# Side-chain preferences of a minibinder against a Chloroflexota nucleotidyltransferase family protein

The target is a nucleotidyltransferase family protein from Chloroflexota: MVIARLARLGVRYYVTGSEALAIYAEPRQTQDTDLVVGLDPGRYARRIRPAFEDAYAVSDPMRSGHRTFGSLIATDGSGKVDLIMRDDDAWGRSAFERRVLREDPGLGRAWFSSPEDLLLAKLEWSEGRSELQLRDCRSIVRLDPALDWPYLERWAAQLGLMALLESIGAG

The starting design is a 68-residue minibinder: MRRLRRLSREEFLRVYRALQRLYGPIEVSFQAEARGREYVEFFAPRTGRAFLFEVRDGKLYLLSESFR

Backbone model:
């Protein structure tokens, strides 16, 4: 399993995306696992390829904005895992510190994004370009009444996401 | 970019152009081969959408769509 191998490599991770959404909101069907990993993008090829190439097609790294992506495609057809390597910044460090350990039927015991950091990640990814991502955010707001709004507002301001956050939280 | 041995040029262009019409300029973000299986991902930078395909019988089958 990918998360077990990451742990053995000493690479921190947390689950994000649709599998993390299922913890906090109305689940929606997903075929992929999305992991934020604490790995310098310059070390991706050296650290990840040898650890996974026995069972996965390992992509080259792909940079998009301030993130670098790698894909692990299981050759037995069981699925795909996307590895997300965010450039180091204060929010990214906070999100790792706030990850939560949860039991999941499909992943077992795994680290997950907090509901606040999942919400911020979805706003940042979409920047308003994906109504599905915005709908996910509204579902989190509706179903998680104990969200830390001061935390959300502080980081949304720093990330330039306040207008989007207001649009999903005005209720 | 390594050529995908099991994919026809016609099928590659068909999918590439279809995605280009829907999402604007398209890049090939990676190609991969492992254990006889071949993969290609297309990325639409204008939308942030990425589309991963597997090659089967000379054709592309969508495995996943992601945001990047």
């Amino acid at each position: 399993m990918v998360i077990a191998r990451l742990a053995r490599l000493g690479v921190r991770y947390y689950v994000t995306g649709s599998e993390a959404l299922a913890i906090y909101a109305e689940p929606r069907q997903t075929q992929d696992t999305d992991l934020v990993v604490g790995l310098d993008p310059g070390r991706y090829a050296r650290r990840i390829r040898p650890a996974f190439e026995d069972a996965y097609a390992v992509s080259d790294p792909m940079r998009s904005g301030h993130r670098t992506f790698g894909s692990l495609i299981a050759t037995d057809g069981s699925g795909k895992v996307d590895l997300i390597m965010r450039d180091d910044d204060a929010w990214g460090r906070s999100a790792f510190e706030r990850r939560v350990l949860r039991e999941d039927p499909g992943l077992g015991r795994a680290w997950f994004s907090s509901p606040e950091d999942l919400l911020l990640a979805k706003l940042e990814w979409s920047e308003g370009r994906s109504e599905l991502q915005l709908r996910d955010c509204r579902s989190i707001v509706r179903l998680d009444p104990a969200l830390d709004w001061p935390y959300l507002e502080r980081w949304a301001a720093q990330l330039g996401l306040m207008a989007l956050l207001e649009s999903i939280g005005a209720g | 970019m390594r050529r995908l041995r099991r994919l026809s040029r016609e099928e590659f262009l068909r999918v590439y152009r279809a995605l280009q019409r829907l999402y604007g300029p398209i890049e090939v973000s990676f190609q991969a081969e492992a254990r006889g299986r071949e993969y290609v991902e297309f990325f639409a930078p204008r939308t942030g959408r990425a589309f991963l395909f597997e090659v089967r019988d000379g054709k592309l089958y969508l495995l996943s769509e992601s945001f990047r």

The site centres on target strands bearing Ala57, Met62, Phe69 and Ile73, along with the charged Lys80 and Asp82, and is bordered by loops and helical residues. The binder meets it mainly through its own strands. All structures and effects described here are computed rather than measured, each effect coming from a comparison of predicted interfaces.

Each mutant is built on and compared with the reference, the best design so far. Residues belong to the binder unless assigned to the target.

## The borders of the site

With arginine 35 to lysine and tyrosine 61 to glutamate, computed binding goes up, and the mutant becomes the reference. Lys35 keeps the arginine's hydrogen bond to the backbone of target Asp54, while position 61 has no lasting contact in either form. The contacts do not explain the gain.

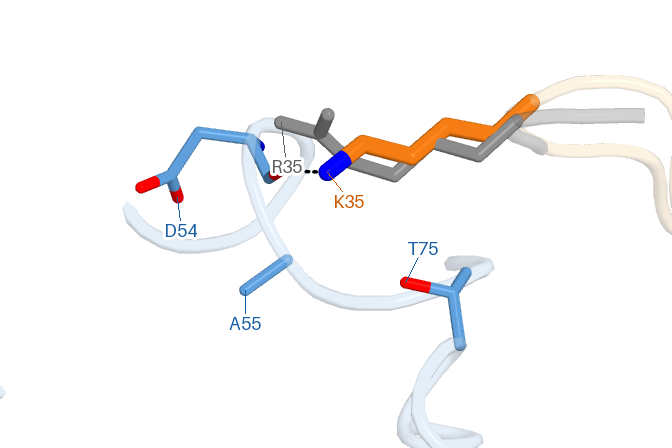
Arginine 35 to lysine, with the old side chain in gray, the new in orange, and target Asp54, Ala55 and Thr75 in blue. Throughout, dashed lines are the polar contacts of just the one model drawn; the text goes by what most predictions agree on, which may be fewer bonds.

Combining arginine 37 to tyrosine with phenylalanine 67 to lysine is computed to be strongly unfavorable. In the reference, Arg37 hydrogen-bonds to the backbone of target Thr75, and Phe67 rests against target Trp125, Ser126 and Ser130. Either interaction may suffer, but the mutant cannot be placed reliably.

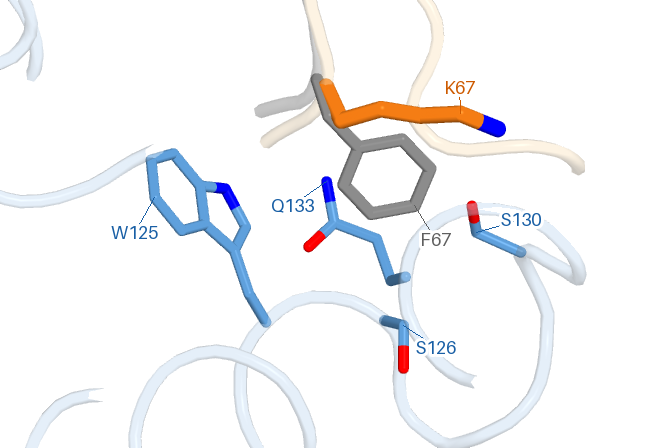
Phenylalanine 67 to lysine, superimposed on the reference pose near target Trp125, Ser126 and Ser130.

For glycine 48 to tryptophan with serine 64 to asparagine, computed binding goes down. Trp48 lies across target Trp125, Ser126, Arg129 and Ser130, and Asn64 hydrogen-bonds to target Asp32. However, the binder shifts, and Ser29 and Phe43 leave target Met62, suggesting that the new contacts come at the expense of existing packing.

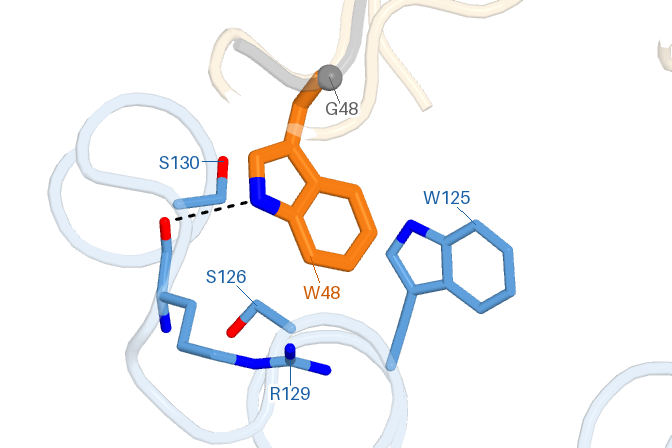
Glycine 48 to tryptophan near target Trp125 and Arg129, with the old binder superimposed on the new pose.

Together, leucine 7 to valine, alanine 32 to valine, arginine 37 to lysine and phenylalanine 67 to glutamate are computed to be favorable, and all are carried forward. Val32 settles against target Ala57, which the alanine only grazes. Lys37 retains the backbone hydrogen bond to target Thr75 and adds packing there, while Glu67 hydrogen-bonds to target Trp125 and Gln133. Val7 makes no consistent contact. No single substitution can be credited.

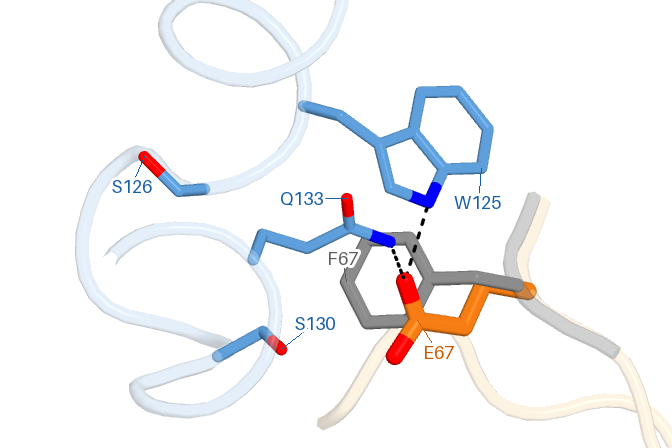
Phenylalanine 67 to glutamate beside target Trp125, Ser130 and Gln133.

## The strand surface around target Ala57 and Ile73

Valine 32 to tyrosine with alanine 34 to glutamine sends computed binding sharply down. Both original residues sit against target Ala57, where closely apposed strands probably leave little room for long side chains. This remains an inference, since the mutant's placement is uncertain.

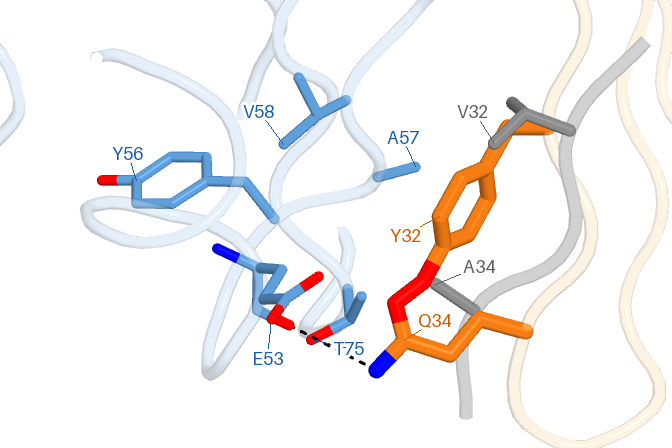
Valine 32 to tyrosine and alanine 34 to glutamine near target Tyr56, Ala57 and Val58.

Phenylalanine 30 to tryptophan with tyrosine 39 to tryptophan is computed to be unfavorable. The larger rings keep the same target partners: Ser59, Ser71 and Ile73 for position 30, and Ala57 and Ile73 for position 39. Elsewhere, hydrogen bonds from Ser66 to target Lys80 and from Arg68 to target Ser64 disappear, so the added bulk may disturb the neighboring fit.

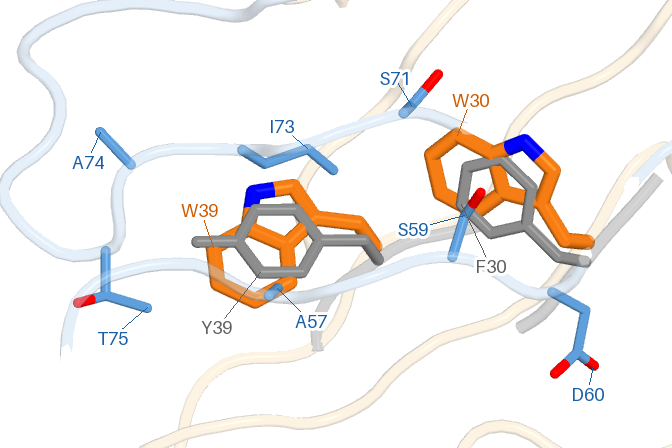
Phenylalanine 30 and tyrosine 39, each changed to tryptophan, with target Ala57, Ser59, Ser71 and Ile73.

## The helical edge at target Trp125

After leucine 63 to isoleucine and glutamate 67 to tyrosine, computed binding goes up, giving a new reference. Position 63 only brushes the target in either form. Tyr67 gives up the glutamate's hydrogen bonds but stays against target Trp125. An aromatic ring plausibly suits that indole, although the isoleucine may also contribute.

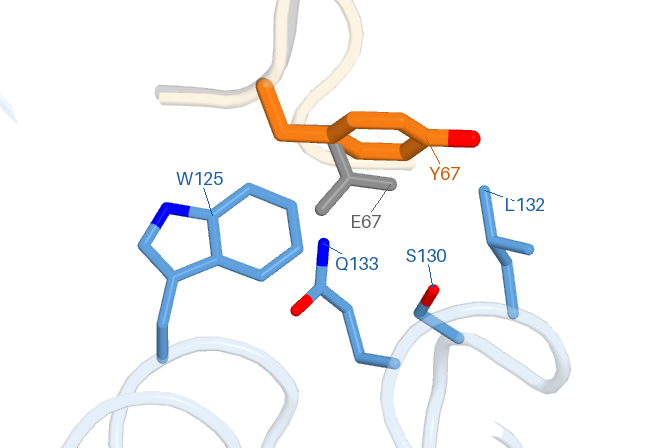
Glutamate 67 to tyrosine beside target Trp125, Leu132 and Gln133.

The mutant carrying lysine 37 to glutamine and tyrosine 67 to leucine is computed to be strongly unfavorable. Gln37 preserves the hydrogen bond to target Thr75 but not the packing, and Leu67 leaves target Trp125 for target Leu132 and Gln133. Ser29 and Arg68 also lose touch with target Met62, so the cost may be spread across the interface.

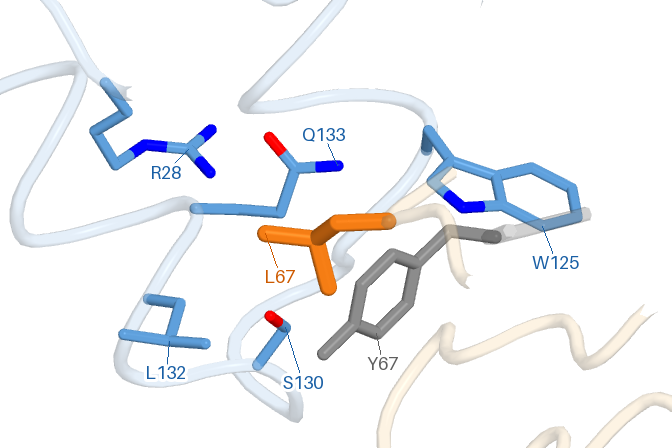
Tyrosine 67 to leucine among target Trp125, Leu132 and Gln133.

## The binder's C-terminus and target Asp82

With arginine 46 to glutamate and arginine 68 to tryptophan, computed binding goes down. Arg46 has only a glancing contact to lose. Arg68, by contrast, forms a salt bridge with target Asp82, hydrogen-bonds to target Ser64 and Ser71, and lies along target Met62 and Phe69. Trp68 finds packing that includes target Phe69, Ile84 and Trp125, but a neutral ring cannot replace the charge pairing.

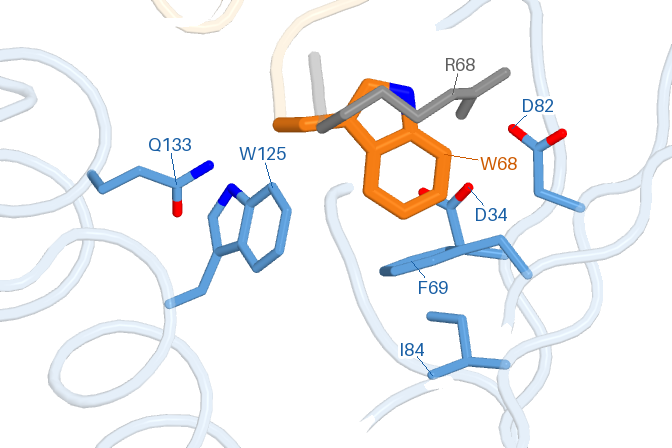
Arginine 68 to tryptophan near target Phe69, Asp82 and Trp125, with the old binder superimposed on the new pose.

Valine 32 to alanine with arginine 68 to lysine brings computed binding far down. Ala32 still meets target Ala57, and Lys68 keeps the salt bridge. Yet the binder shifts, and Lys68 abandons target Met62, Phe69 and Ser71. Positive charge alone appears insufficient, perhaps because arginine's flat guanidinium group can pack and hydrogen-bond at once.

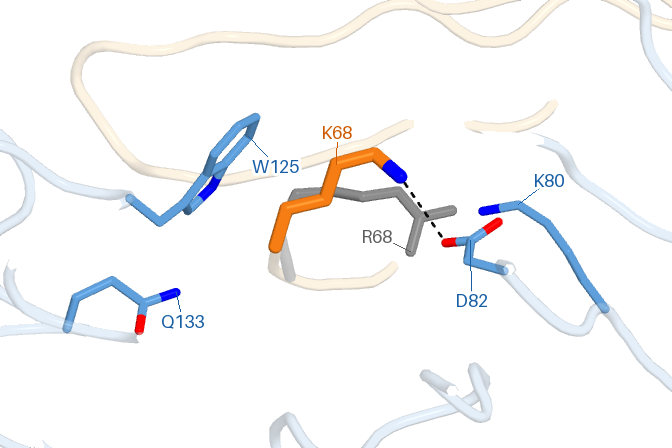
Arginine 68 to lysine near target Lys80, Asp82 and Trp125, with the old binder superimposed on the new pose.

The combination of phenylalanine 30 to valine, phenylalanine 43 to arginine, isoleucine 63 to valine and arginine 68 to glutamate is computed to be highly unfavorable. No dependable pose emerges. Plausible causes include removing the rings that cover target Ile73 and Met62, and bringing a negative charge toward target Asp82.

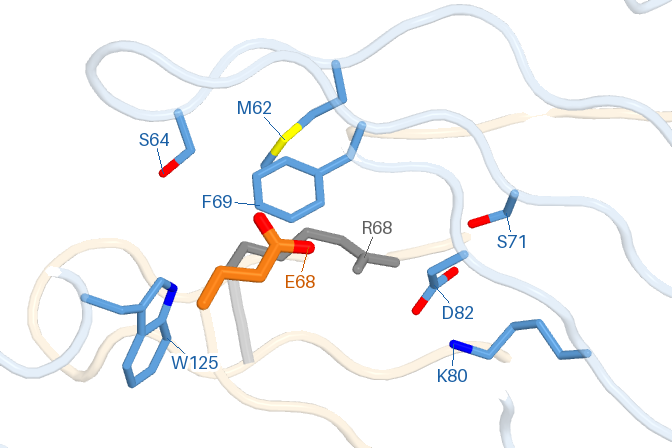
Arginine 68 to glutamate, superimposed on the reference pose near target Met62, Phe69 and Asp82.

## The binder's sheet and adjoining loops

For phenylalanine 30 to isoleucine with valine 32 to isoleucine, computed binding goes down. Ile32 keeps target Ala57 and reaches target Ser59, but Ile30 loses target Ser71 and Ile73. A branched side chain apparently cannot span the surface that the ring covers.

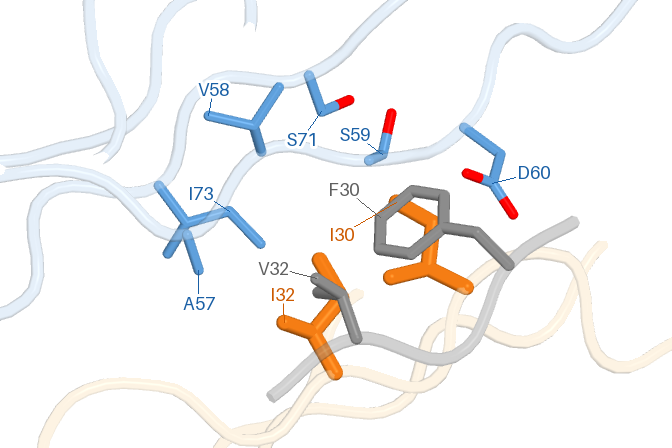
Phenylalanine 30 and valine 32, each changed to isoleucine, with target Ala57, Ser59, Ser71 and Ile73.

Serine 64 to methionine with serine 66 to threonine is computed to be unfavorable. In the reference, these serines hydrogen-bond to target Asp32 and Lys80, respectively. Met64 instead lies against target Gln31, Gly79 and Lys80, and Thr66 against target Asp32. Packing seems a poor exchange for hydrogen bonds on this charged patch.

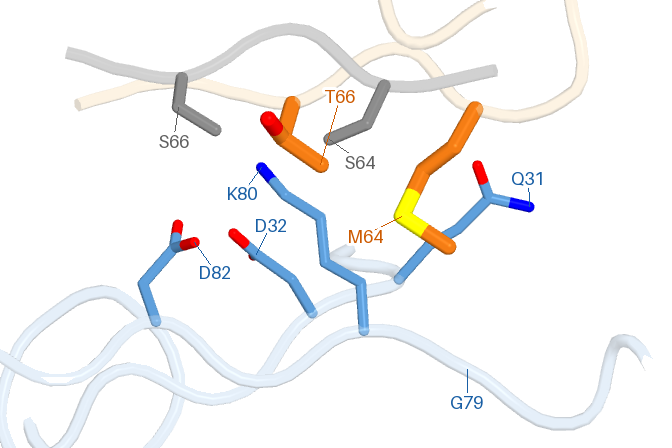
Serine 64 to methionine and serine 66 to threonine near target Gln31, Asp32 and Lys80.

When arginine 3 to glutamate, threonine 47 to valine, isoleucine 63 to valine and tyrosine 67 to lysine are combined, computed binding goes down steeply. Positions 3, 47 and 63 have little or no contact before or after. Lys67 still touches target Trp125 and adds target Gln133. Losing the ring may matter, but the contacts do not account for so large a drop.

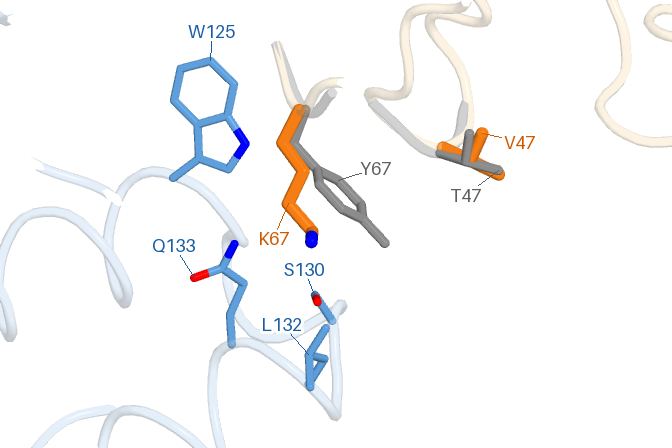
Tyrosine 67 to lysine and threonine 47 to valine, with target Trp125, Ser130 and Gln133.

Phenylalanine 30 to glutamine with phenylalanine 43 to leucine is computed to be strongly unfavorable. Gln30 hydrogen-bonds to target Ser59 and Ser71 but no longer covers target Ile73, and Leu43 falls short of target Met62. The new polar bonds seem unable to make up for the lost aromatic packing.

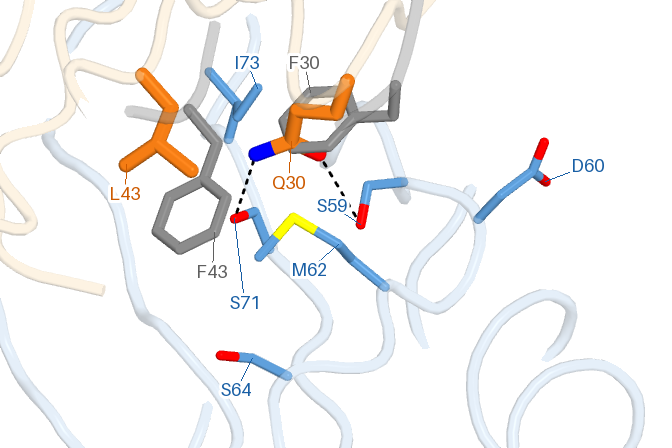
Phenylalanine 30 to glutamine and phenylalanine 43 to leucine near target Ser59, Met62, Ser71 and Ile73.

With alanine 34 to glycine, lysine 35 to aspartate, lysine 37 to isoleucine and lysine 59 to asparagine, computed binding goes down sharply. Gly34 scarcely reaches target Ala57, and positions 35 and 37 lose their hydrogen bonds to the backbones of target Asp54 and Thr75. Asp35 may also be repelled by target Asp54. Position 59 has no persistent contact either way.

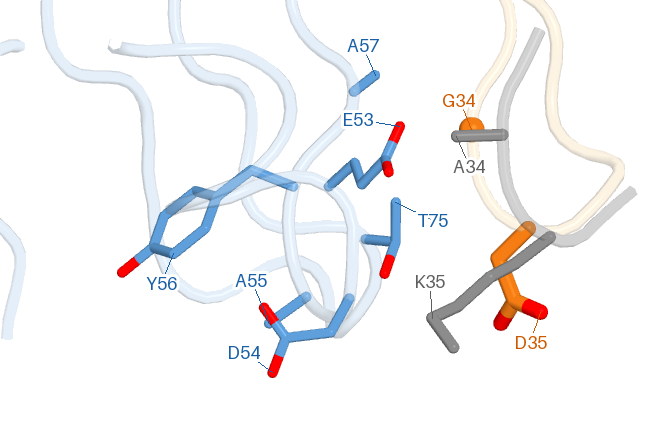
Lysine 35 to aspartate and alanine 34 to glycine near target Asp54, Ala57 and Thr75.

## The interface as a whole

The best design is the reference established by leucine 63 to isoleucine and glutamate 67 to tyrosine. It also carries Val7, Val32, Lys35, Lys37 and Glu61, and its computed binding is far above that of the starting design.

Its sequence is: MRRLRRVSREEFLRVYRALQRLYGPIEVSFQVEAKGKEYVEFFAPRTGRAFLFEVRDGKLELISESYR

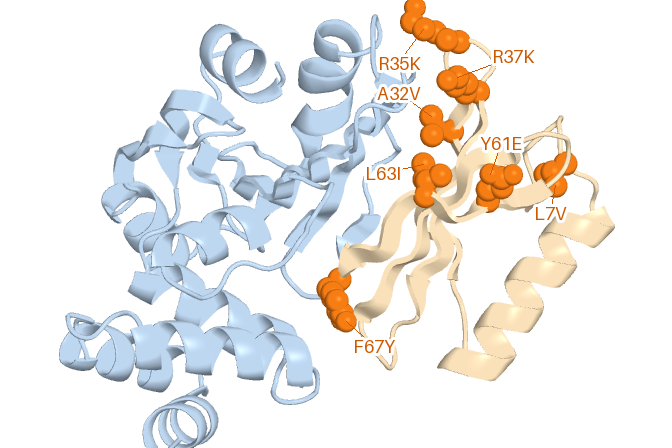
The final complex, with the target in pale blue, the binder in pale orange, and side chains that differ from the start as orange spheres.

Because every mutant combines substitutions, preferences at individual positions are inferred. At the centre, the predictions favor moderately sized aromatic rings: Phe30 and Tyr39 over target Ile73, supported by Leu52, and Phe43 on target Met62. Opposite target Ala57 they favor compact nonpolar residues, Val32 and Ala34.

Around this core, they favor Lys35 and Lys37 reaching the target backbone at Asp54 and Thr75, small hydrogen-bonding serines at 64 and 66 beside target Asp32 and Lys80, and tyrosine at 67 against target Trp125. At position 68 they favor arginine, which combines packing and hydrogen bonding with a salt bridge to target Asp82.

The predictions disfavor designs with bulky residues at 32, 34 or 48, lysine or leucine at 67, or any of the tested replacements for Phe30 and Arg68. They also favor preserving the packing on target Met62 over trading it for new contacts elsewhere.